Student: The target is a DUF1450 domain-containing protein from Bacillota.

Target sequence: MKKIKVCKRCSNLDVDKIKIYGKELNYKVKVGCIGKCSRSCPELTDKFVGRLDKQFIICDSQEEFLKQMYELK

Starting nanobody sequence: QLQLVESGGGLVQAGGSMRLSCAASGSFDDYVMGWHRQAPGKQRELVAAISSRVIIYDDSVKGRFTISRDNTKNTVYLQMNSLKVEDTAVYYCARLGLGPNGQDYWGQGTQVTVSS

A model of the two together, with the target as the first chain:
């Protein structure tokens, strides 16, 4: 099963939309610490970030992040 | 172009029930429909969402609210039971655009006021 983890504080993503989209795509969705955030990596302040399976994903927009979720096999 | 019209809001006493309706001007068979709410001074939050595959509730309403749909009437419903003062908000119907480049469509909102 595909897994996604996002942080309400750090990801800059609409977490409610991620929960919905993840369920539609058969992801196991977790909300919590993703191991990196804008506090420890300031260059992530304007980025949309999360974990897809074992990979830390960094996108310039939520739409790009949703595309990564859609394309993961 | 897509229009979403909420109805059914109003004033209700705590512990009471209310049913909201959202009529869509077009089909939503392949889309996720959602109810969101926004209380004064707070961010809009998801209450419930429904598609052909999934139903999702926020933890604060689980067991009290039921989302449903009638695709032949292009209508989504939110049955709200055991209402609390904290449920007071403007409730919005939405068709959520999932996937890349998906656009969200929002209704105008309907006020729900729960009095103690």
């Amino acid at each position: 099963m595909k897994k996604i983890k996002v942080c309400k504080r750090c990801s800059n993503l609409d977490v409610d939309k991620i929960k919905i989209y993840g369920k539609e795509l058969n992801y196991k969705v977790k909300v919590g610490c993703i191991g990196k955030c804008s506090r420890s990596c300031p260059e992530l302040t304007d980025k949309f970030v999360g974990r897809l399976d074992k990979q830390f994903i960094i996108c310039d927009s939520q739409e790009e992040f949703l595309k990564q979720m859609y394309e993961l096999k | 172009q897509l229009q979403l019209v909420e109805s059914g809001g109003g004033l209700v006493q705590a512990g009471g029930s209310m049913r909201l309706s959202c009529a869509a001007s077009g089909s939503f068979d392949d889309y996720v429909m959602g109810w969101h709410r926004q209380a004064p001074g707070k961010q809009r939050e998801l209450v419930a969402a429904i598609s052909s595959r999934v139903i999702i509730y926020d933890d604060s309403v689980k067991g009290r609210f039921t989302i449903s749909r009638d695709n032949t009437k292009n209508t989504v419903y939110l049955q709200m039971n055991s209402l609390k003062v904290e449920d007071t908000a403007v409730y919005y119907c939405a068709r959520l655009g999932l996937g890349p480049n998906g656009q969200d469509y929002w209704g105008q909102g309907t006020q729900v006021t729960v009095s103690s």

All structures and binding effects here are computed, not measured.

Is the binder variant V32W+G99Y+P100D+N101F, numbered sequentially along the chain, expected to keep, gain or lose binding? The starting design has no reliable pose, so its contacts are unknown.

Tutor: Likely to stay level. These CDR1 and CDR3 swaps add three aromatic side chains, yet still give no trustworthy placement. The start remains the working design.

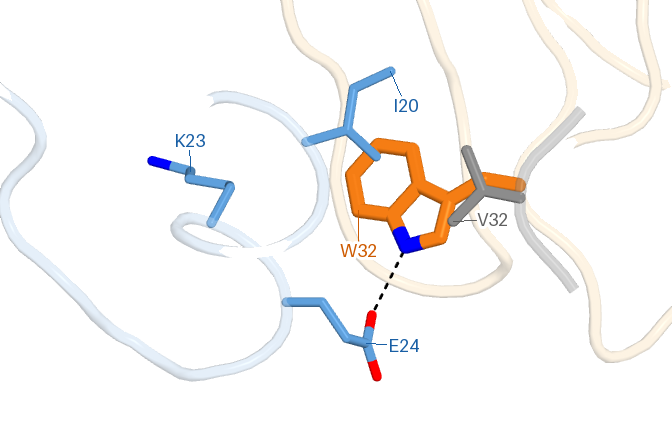
V32W with target Ile20, Lys23 and Glu24; close-ups show the old side chain in gray, the new in orange and target residues in blue. These views use one predicted model apiece and draw its polar contacts as dashes; the discussion ignores those that don't recur across predictions.

Student: If we introduce S51R+I56M+G97E+P100E, again with no known contacts to lose, should we expect improvement?

Tutor: No, expect a decline. CDR2 and CDR3 gain three charged residues between them, but without a dependable pose the cause is unclear.

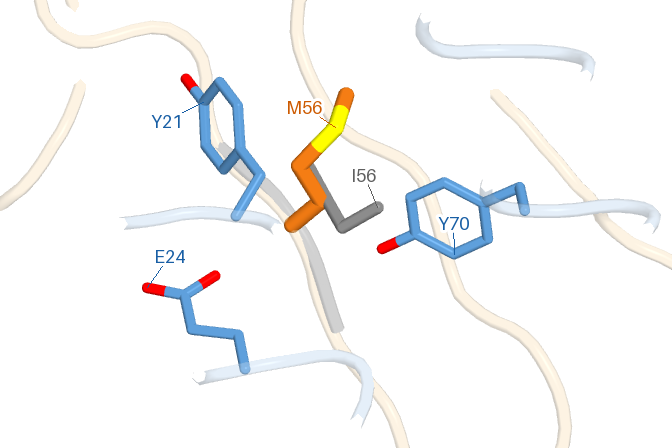
I56M with target Tyr21, Glu24 and Tyr70, the old binder laid onto the new pose.

Student: How does binding shift, if at all, with V54T alone, in CDR2?

Tutor: It isn't predicted to shift. Threonine has valine's shape with a hydroxyl replacing a methyl, and the pose stays uncertain.

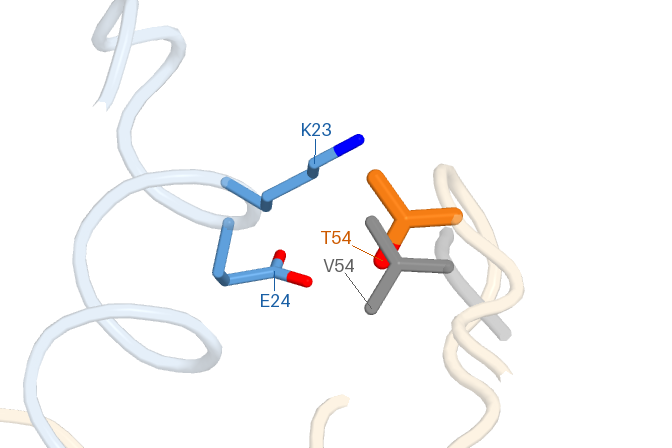
V54T with target Lys23 and Glu24.

Student: Rate D29S+V54T+L96Y+N101T as positive, negative or null for affinity.

Tutor: Positive, most likely, and it becomes the working design. A pose emerges: binder Thr54 rests against target Lys23 and hydrogen-bonds to Glu24. Binder Tyr96 meets target Ile20, binder Thr101 meets target Glu63, and binder Ser29 has no stable partner. V54T does little alone, so the gain presumably needs at least one of the other swaps.

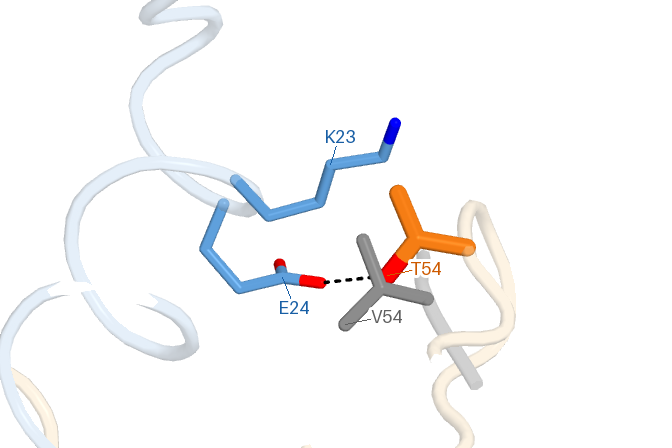
V54T beside target Lys23 and Glu24.

Student: How would you describe the impact of V32A+S52D+G97A+G99T? Binder Val32 lies against target Ile20 and Glu24. Binder Gly97 and Gly99 graze target Lys17 and Tyr21 respectively, and binder Ser52 has no regular contact.

Tutor: Strongly positive, most likely, so all four carry forward. Binder Thr99 makes a backbone hydrogen bond to target Tyr21. Ala32 and Ala97 only brush target Ile20 and Tyr21 respectively, and Asp52 stays free. Elsewhere, binder Ala49 gains target Ile20 and binder Pro100 gains target Tyr70. The binder may be settling more snugly against the helices, though no single swap can take the credit.

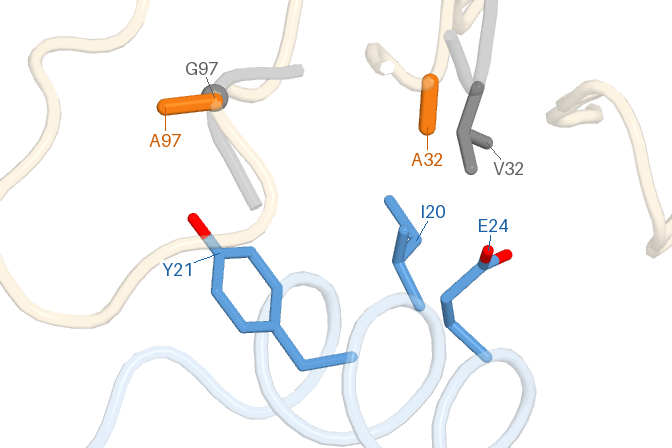
V32A and G97A with target Ile20, Tyr21 and Glu24.

Student: Should S51K+Y96V+L98Y+P100A keep, gain or lose binding? Binder Ser51 hydrogen-bonds to target Glu24, and Tyr96 covers target Lys17, Ile20 and Tyr21. Leu98 contacts target Tyr21 and Glu24, with backbone hydrogen bonds to Tyr21 and Tyr70. Pro100 sits on target Leu66, Lys67 and Tyr70.

Tutor: Likely to lose a great deal. No credible pose remains, perhaps because four contacting residues change at once.

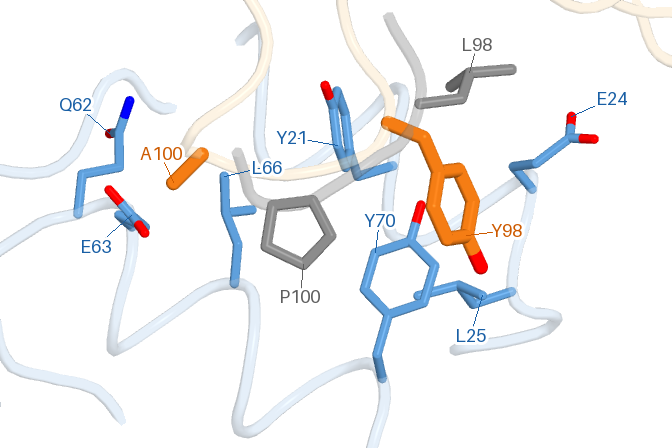
P100A and L98Y laid onto the earlier design's pose, with target Tyr21, Glu24, Leu25, Gln62, Glu63, Leu66 and Tyr70.

Student: Should we expect improvement from R53Y+T54W+Y96W+T99M? Binder Arg53 skims target Glu24, Thr54 holds target Lys23 and Glu24, Tyr96 spans target Lys17, Ile20 and Tyr21, and Thr99 bonds to that same tyrosine.

Tutor: No, expect no meaningful change. Trp54 covers target Ile20, Lys23 and Glu24, keeping the hydrogen bond. Binder Arg44 gains salt bridges to target Asp14 and Asp16, and binder Asp104 leans on target Lys17. However, Tyr53 has no partner, Trp96 keeps only target Ile20, Met99 just grazes target Tyr21, and binder Ser51 loses its hydrogen bond. Gains and losses may cancel, and the working design stands.

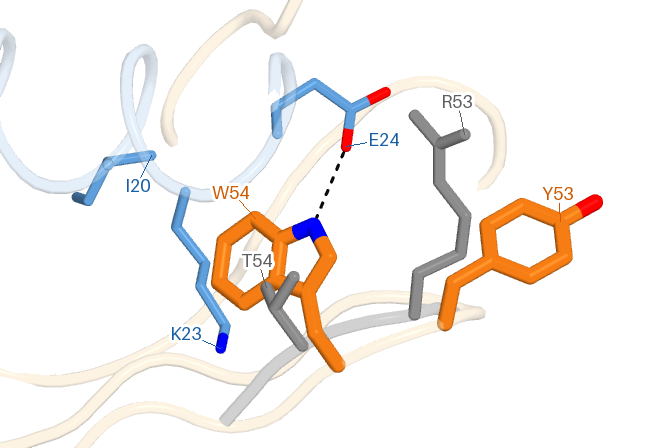
T54W and R53Y with target Ile20, Lys23 and Glu24.

Student: Does binding shift with L98M? Binder Leu98 has those contacts with target Tyr21, Glu24 and Tyr70.

Tutor: No shift is predicted, so leucine stays. Met98 preserves them and adds target Ile20, while binder Arg53 leans more on target Glu24. Backbone hydrogen bonds need no particular side chain, which may be why a similarly sized hydrophobic residue serves equally well.

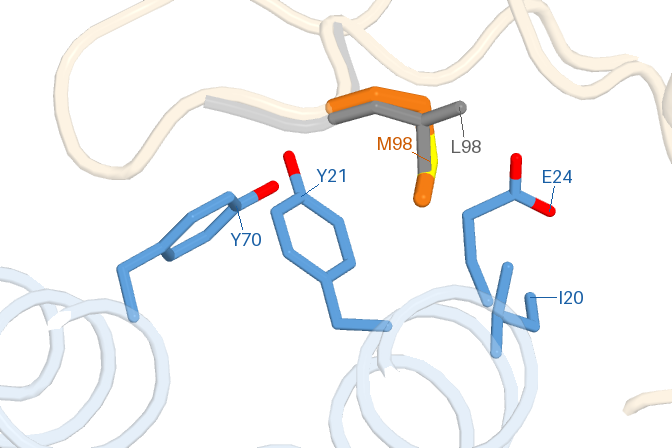
L98M with target Ile20, Tyr21, Glu24 and Tyr70.

Student: Rate A49L+I55E+T101H+D104P for affinity. Binder Ala49 touches target Ile20, Ile55 brushes target Lys23, Thr101 meets target Glu63, and Asp104 forms a salt bridge with target Lys17.

Tutor: Strongly negative, most likely, with no reliable pose. Proline cannot make that salt bridge, and leucine may crowd the space alanine fits, but the effects can't be separated.

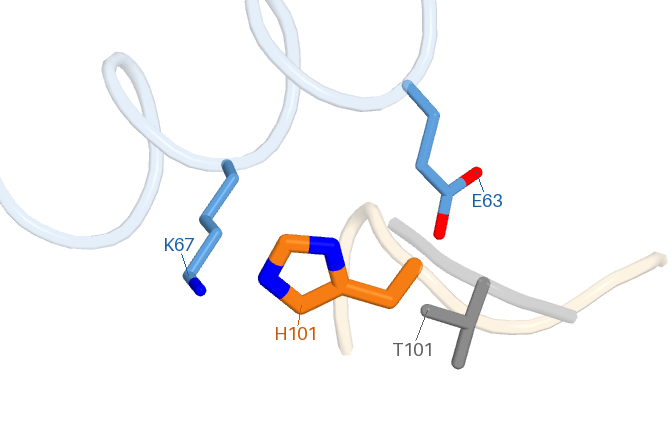
T101H with target Glu63 and Lys67.

Student: What is the impact of T99Y alone? Binder Thr99 makes the backbone hydrogen bond to target Tyr21.

Tutor: Negative, most likely. Tyr99 lies against target Tyr70, but the bond is gone. Accommodating the ring may pull the loop's backbone out of position.

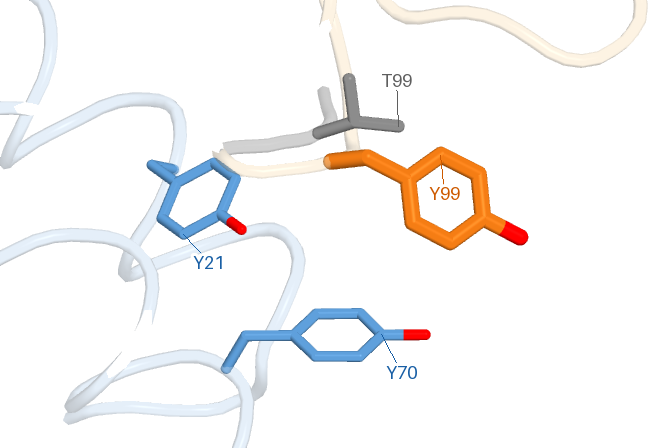
T99Y with target Tyr21 and Tyr70.

Student: Is T99L, replacing that same hydrogen-bonded threonine, expected to keep, gain or lose binding?

Tutor: Likely to lose heavily, and the pose becomes uncertain. Although the bond involves backbone, the side chain seems to matter here. Small, polar, beta-branched threonine may support a loop shape that leucine doesn't.

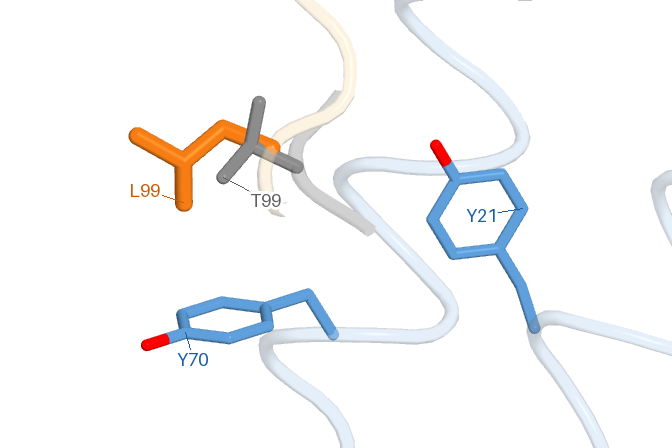
T99L with target Tyr21 and Tyr70.

Student: If we introduce P100Y, where binder Pro100 rests on target Leu66, Lys67 and Tyr70, should the binder improve?

Tutor: No, expect much the same, so proline stays. Tyr100 covers the same residues, and binder Thr99 adds a backbone hydrogen bond to target Tyr70. Proline's rigidity seems dispensable when another ring covers this largely nonpolar patch.

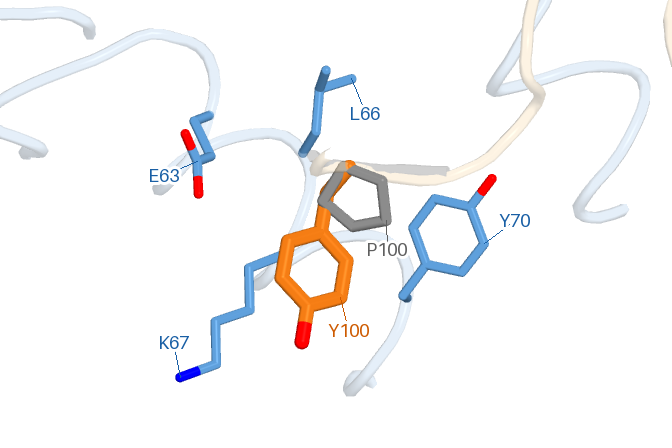
P100Y with target Glu63, Leu66, Lys67 and Tyr70.

Student: How does binding shift with R53Y+Y96W+T99Y+P100V? Binder Arg53 grazes target Glu24, Tyr96 and Thr99 share target Tyr21, and Pro100 covers the patch just described.

Tutor: It is predicted to shift sharply downward, leaving no dependable pose. T99Y is unfavorable alone and plausibly contributes. R53Y and Y96W also appear in a neutral variant, but that doesn't clear them in this company.

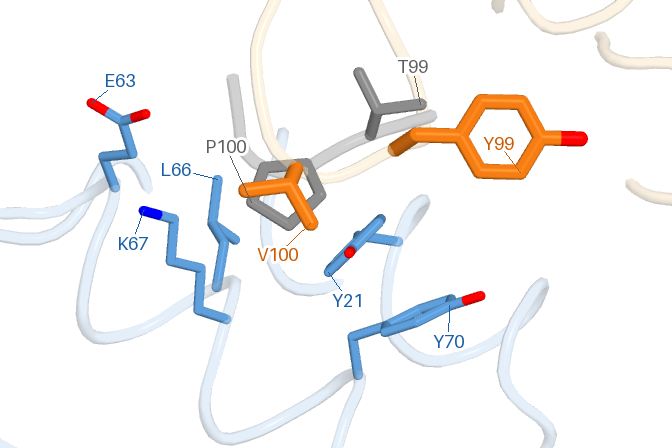
P100V and T99Y with target Tyr21, Glu63, Leu66, Lys67 and Tyr70.

Student: Rate M33S+T99G+P100G+T101N as positive, negative or null. Binder Met33 has no lasting contact, while Thr99, Pro100 and Thr101 engage the target's Tyr21, Leu66 patch and Glu63 respectively.

Tutor: Very negative, most likely. Binder Gly99, Gly100 and Ala97 all make backbone hydrogen bonds to target Tyr21, but the packing at 100 and 101 disappears, and Ser33 has no partner. Extra bonds apparently can't replace that packing, and adjacent glycines may make the loop costlier to order.

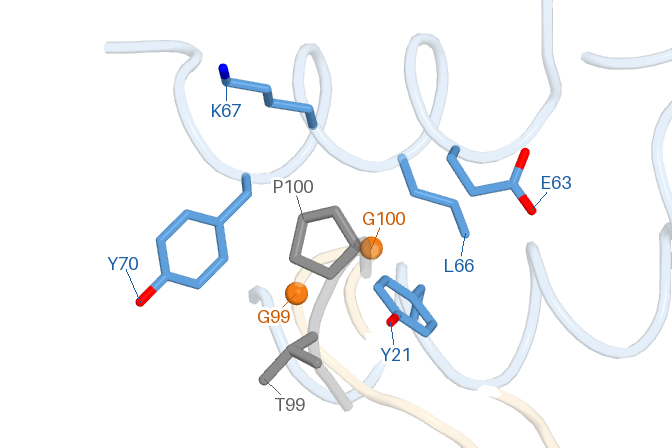
P100G and T99G with target Tyr21, Glu63, Leu66, Lys67 and Tyr70.

Student: How would you describe T54G+Y96L+A97G+T101N? Binder Thr54 engages target Lys23 and Glu24, and Tyr96 covers target Lys17, Ile20 and Tyr21. Ala97 skims target Tyr21, and Thr101 meets target Glu63.

Tutor: Negative, most likely. Gly54 merely brushes target Lys23, and Leu96 keeps only target Ile20. Gly97 gains a backbone hydrogen bond to target Tyr21, Asn101 retains target Glu63, and binder Arg53 settles on target Glu24. The contacts lost at 54 and 96 probably outweigh the additions.

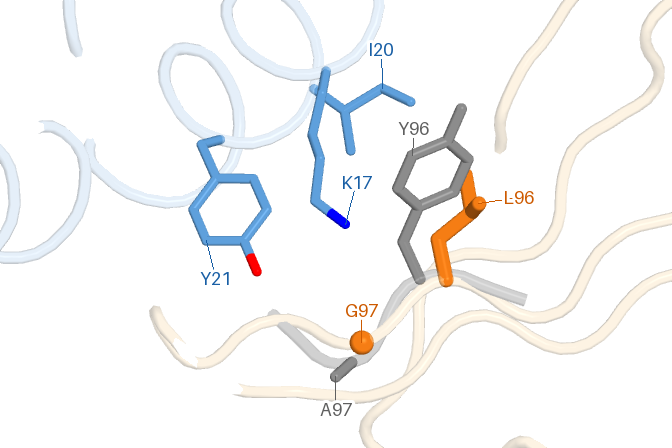
Y96L and A97G with target Lys17, Ile20 and Tyr21.

Student: Should P100E keep, gain or lose binding, given binder Pro100's seat on target Leu66, Lys67 and Tyr70?

Tutor: Likely to lose binding. Glu100 still reaches target Leu66 and Lys67, but drops Tyr70 and shows no salt bridge to the lysine. A carboxylate probably suits this surface less well than a ring does.

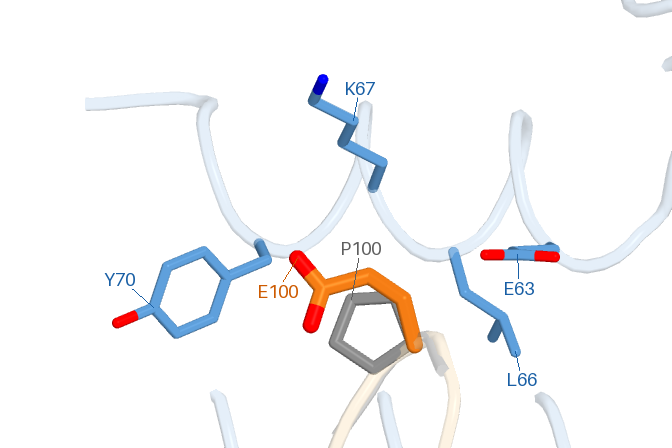
P100E with target Glu63, Leu66, Lys67 and Tyr70.

Student: If we introduce F28L, should we expect improvement? Binder Phe28, in CDR1, has no consistent contact with the target.

Tutor: Yes, improvement is expected, and the swap joins the working design. Leu28 has no consistent contact either, so the interface doesn't explain the gain. An effect on CDR1's shape is only a guess.

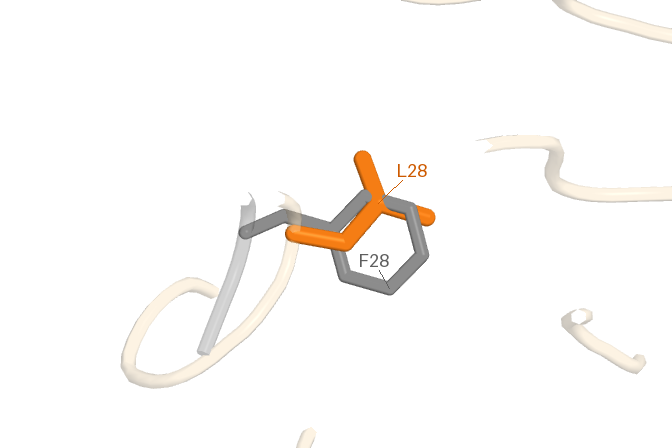
F28L, with no target residue close enough to be drawn.

Student: How does binding shift with Y96L alone? Binder Tyr96 still lies across target Lys17, Ile20 and Tyr21.

Tutor: Steeply downward, by prediction. Leu96 hardly reaches target Ile20, and binder Leu98 loses both its packing and its backbone bond to target Tyr21. The broad aromatic ring probably bridges a turn of the target helix and helps position the neighboring loop.

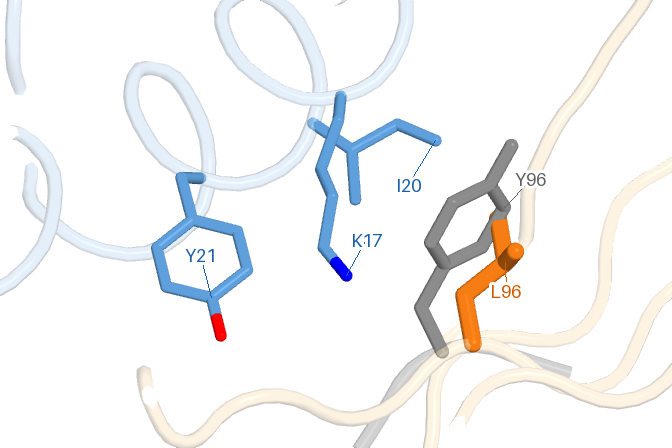
Y96L with target Lys17, Ile20 and Tyr21.

Student: Rate T54V+Y96L+T99Y+T101N for affinity. Binder Thr54 now touches just target Lys23, Tyr96 spans that helical turn, Thr99 bonds to target Tyr21, and Thr101 meets target Glu63.

Tutor: Strongly negative, most likely. Val54 contacts target Lys23 and Glu24, and Asn101 keeps target Glu63. Tyr99 retains the bond and spreads over target Tyr21, Leu66, Lys67 and Tyr70, while binder Ala97 and Leu98 pick up target Lys17. Yet Leu96 only grazes target Ile20, binder Leu98 loses its bond to target Tyr21, and binder Arg53 and Leu98 each lose an interaction with target Glu24. Y96L, damaging alone, is the likeliest cause.

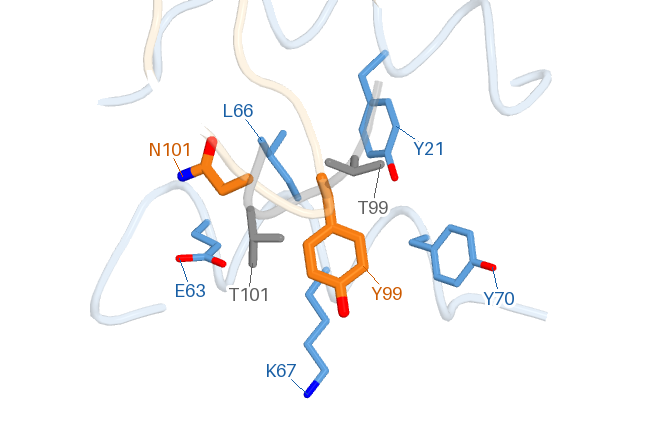
T99Y and T101N with target Tyr21, Glu63, Leu66, Lys67 and Tyr70.

Student: Which design comes out best overall?

Tutor: The working design carrying F28L+D29S+V32A+S52D+V54T+L96Y+G97A+G99T+N101T. It is predicted to bind far better than the start, with moderate confidence in its interface.

Final sequence: QLQLVESGGGLVQAGGSMRLSCAASGSLSDYAMGWHRQAPGKQRELVAAISDRTIIYDDSVKGRFTISRDNTKNTVYLQMNSLKVEDTAVYYCARYALTPTGQDYWGQGTQVTVSS

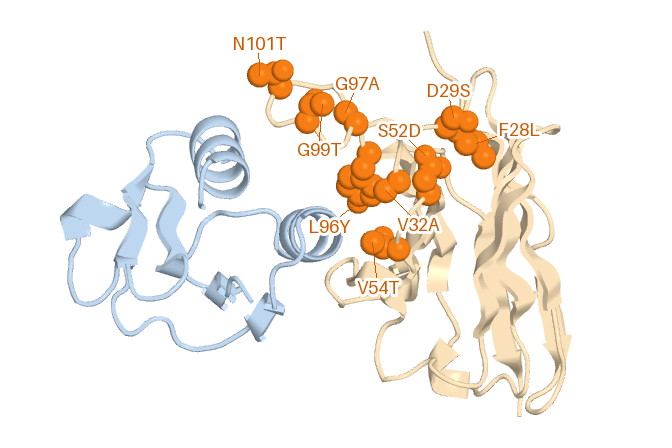
The whole final complex, with the target pale blue, the binder pale orange and side chains that differ from the start as orange spheres.

Student: What does this target want from a binder?

Tutor: The predictions favor a CDR3 that covers two helical stretches of the target, Lys17 to Glu24 and Glu63 to Tyr70. On the binder, that means an aromatic residue such as tyrosine at 96, leucine or methionine at 98, threonine at 99, and proline or tyrosine at 100. Backbone hydrogen bonds tie this loop to target Tyr21 and Tyr70, while binder Thr101 meets target Glu63 and binder Asp104 pairs with target Lys17.

The supporting contacts are less well tested. Binder Ala49 and Ile56 give target Ile20 nonpolar company, binder Thr54 and Ile56 rest on target Lys23, and binder Ser51 and Arg53 hydrogen-bond to target Glu24. The binder's framework residues His36 and Leu46 meet target Asp16. Away from the interface, leucine is favored over phenylalanine at binder position 28.

The predictions argue against leucine at 96, leucine or tyrosine at 99 and glutamate at 100, and less directly against a glycine-rich loop tip. They favor preserving the central packing and backbone bonds over adding contacts at their expense.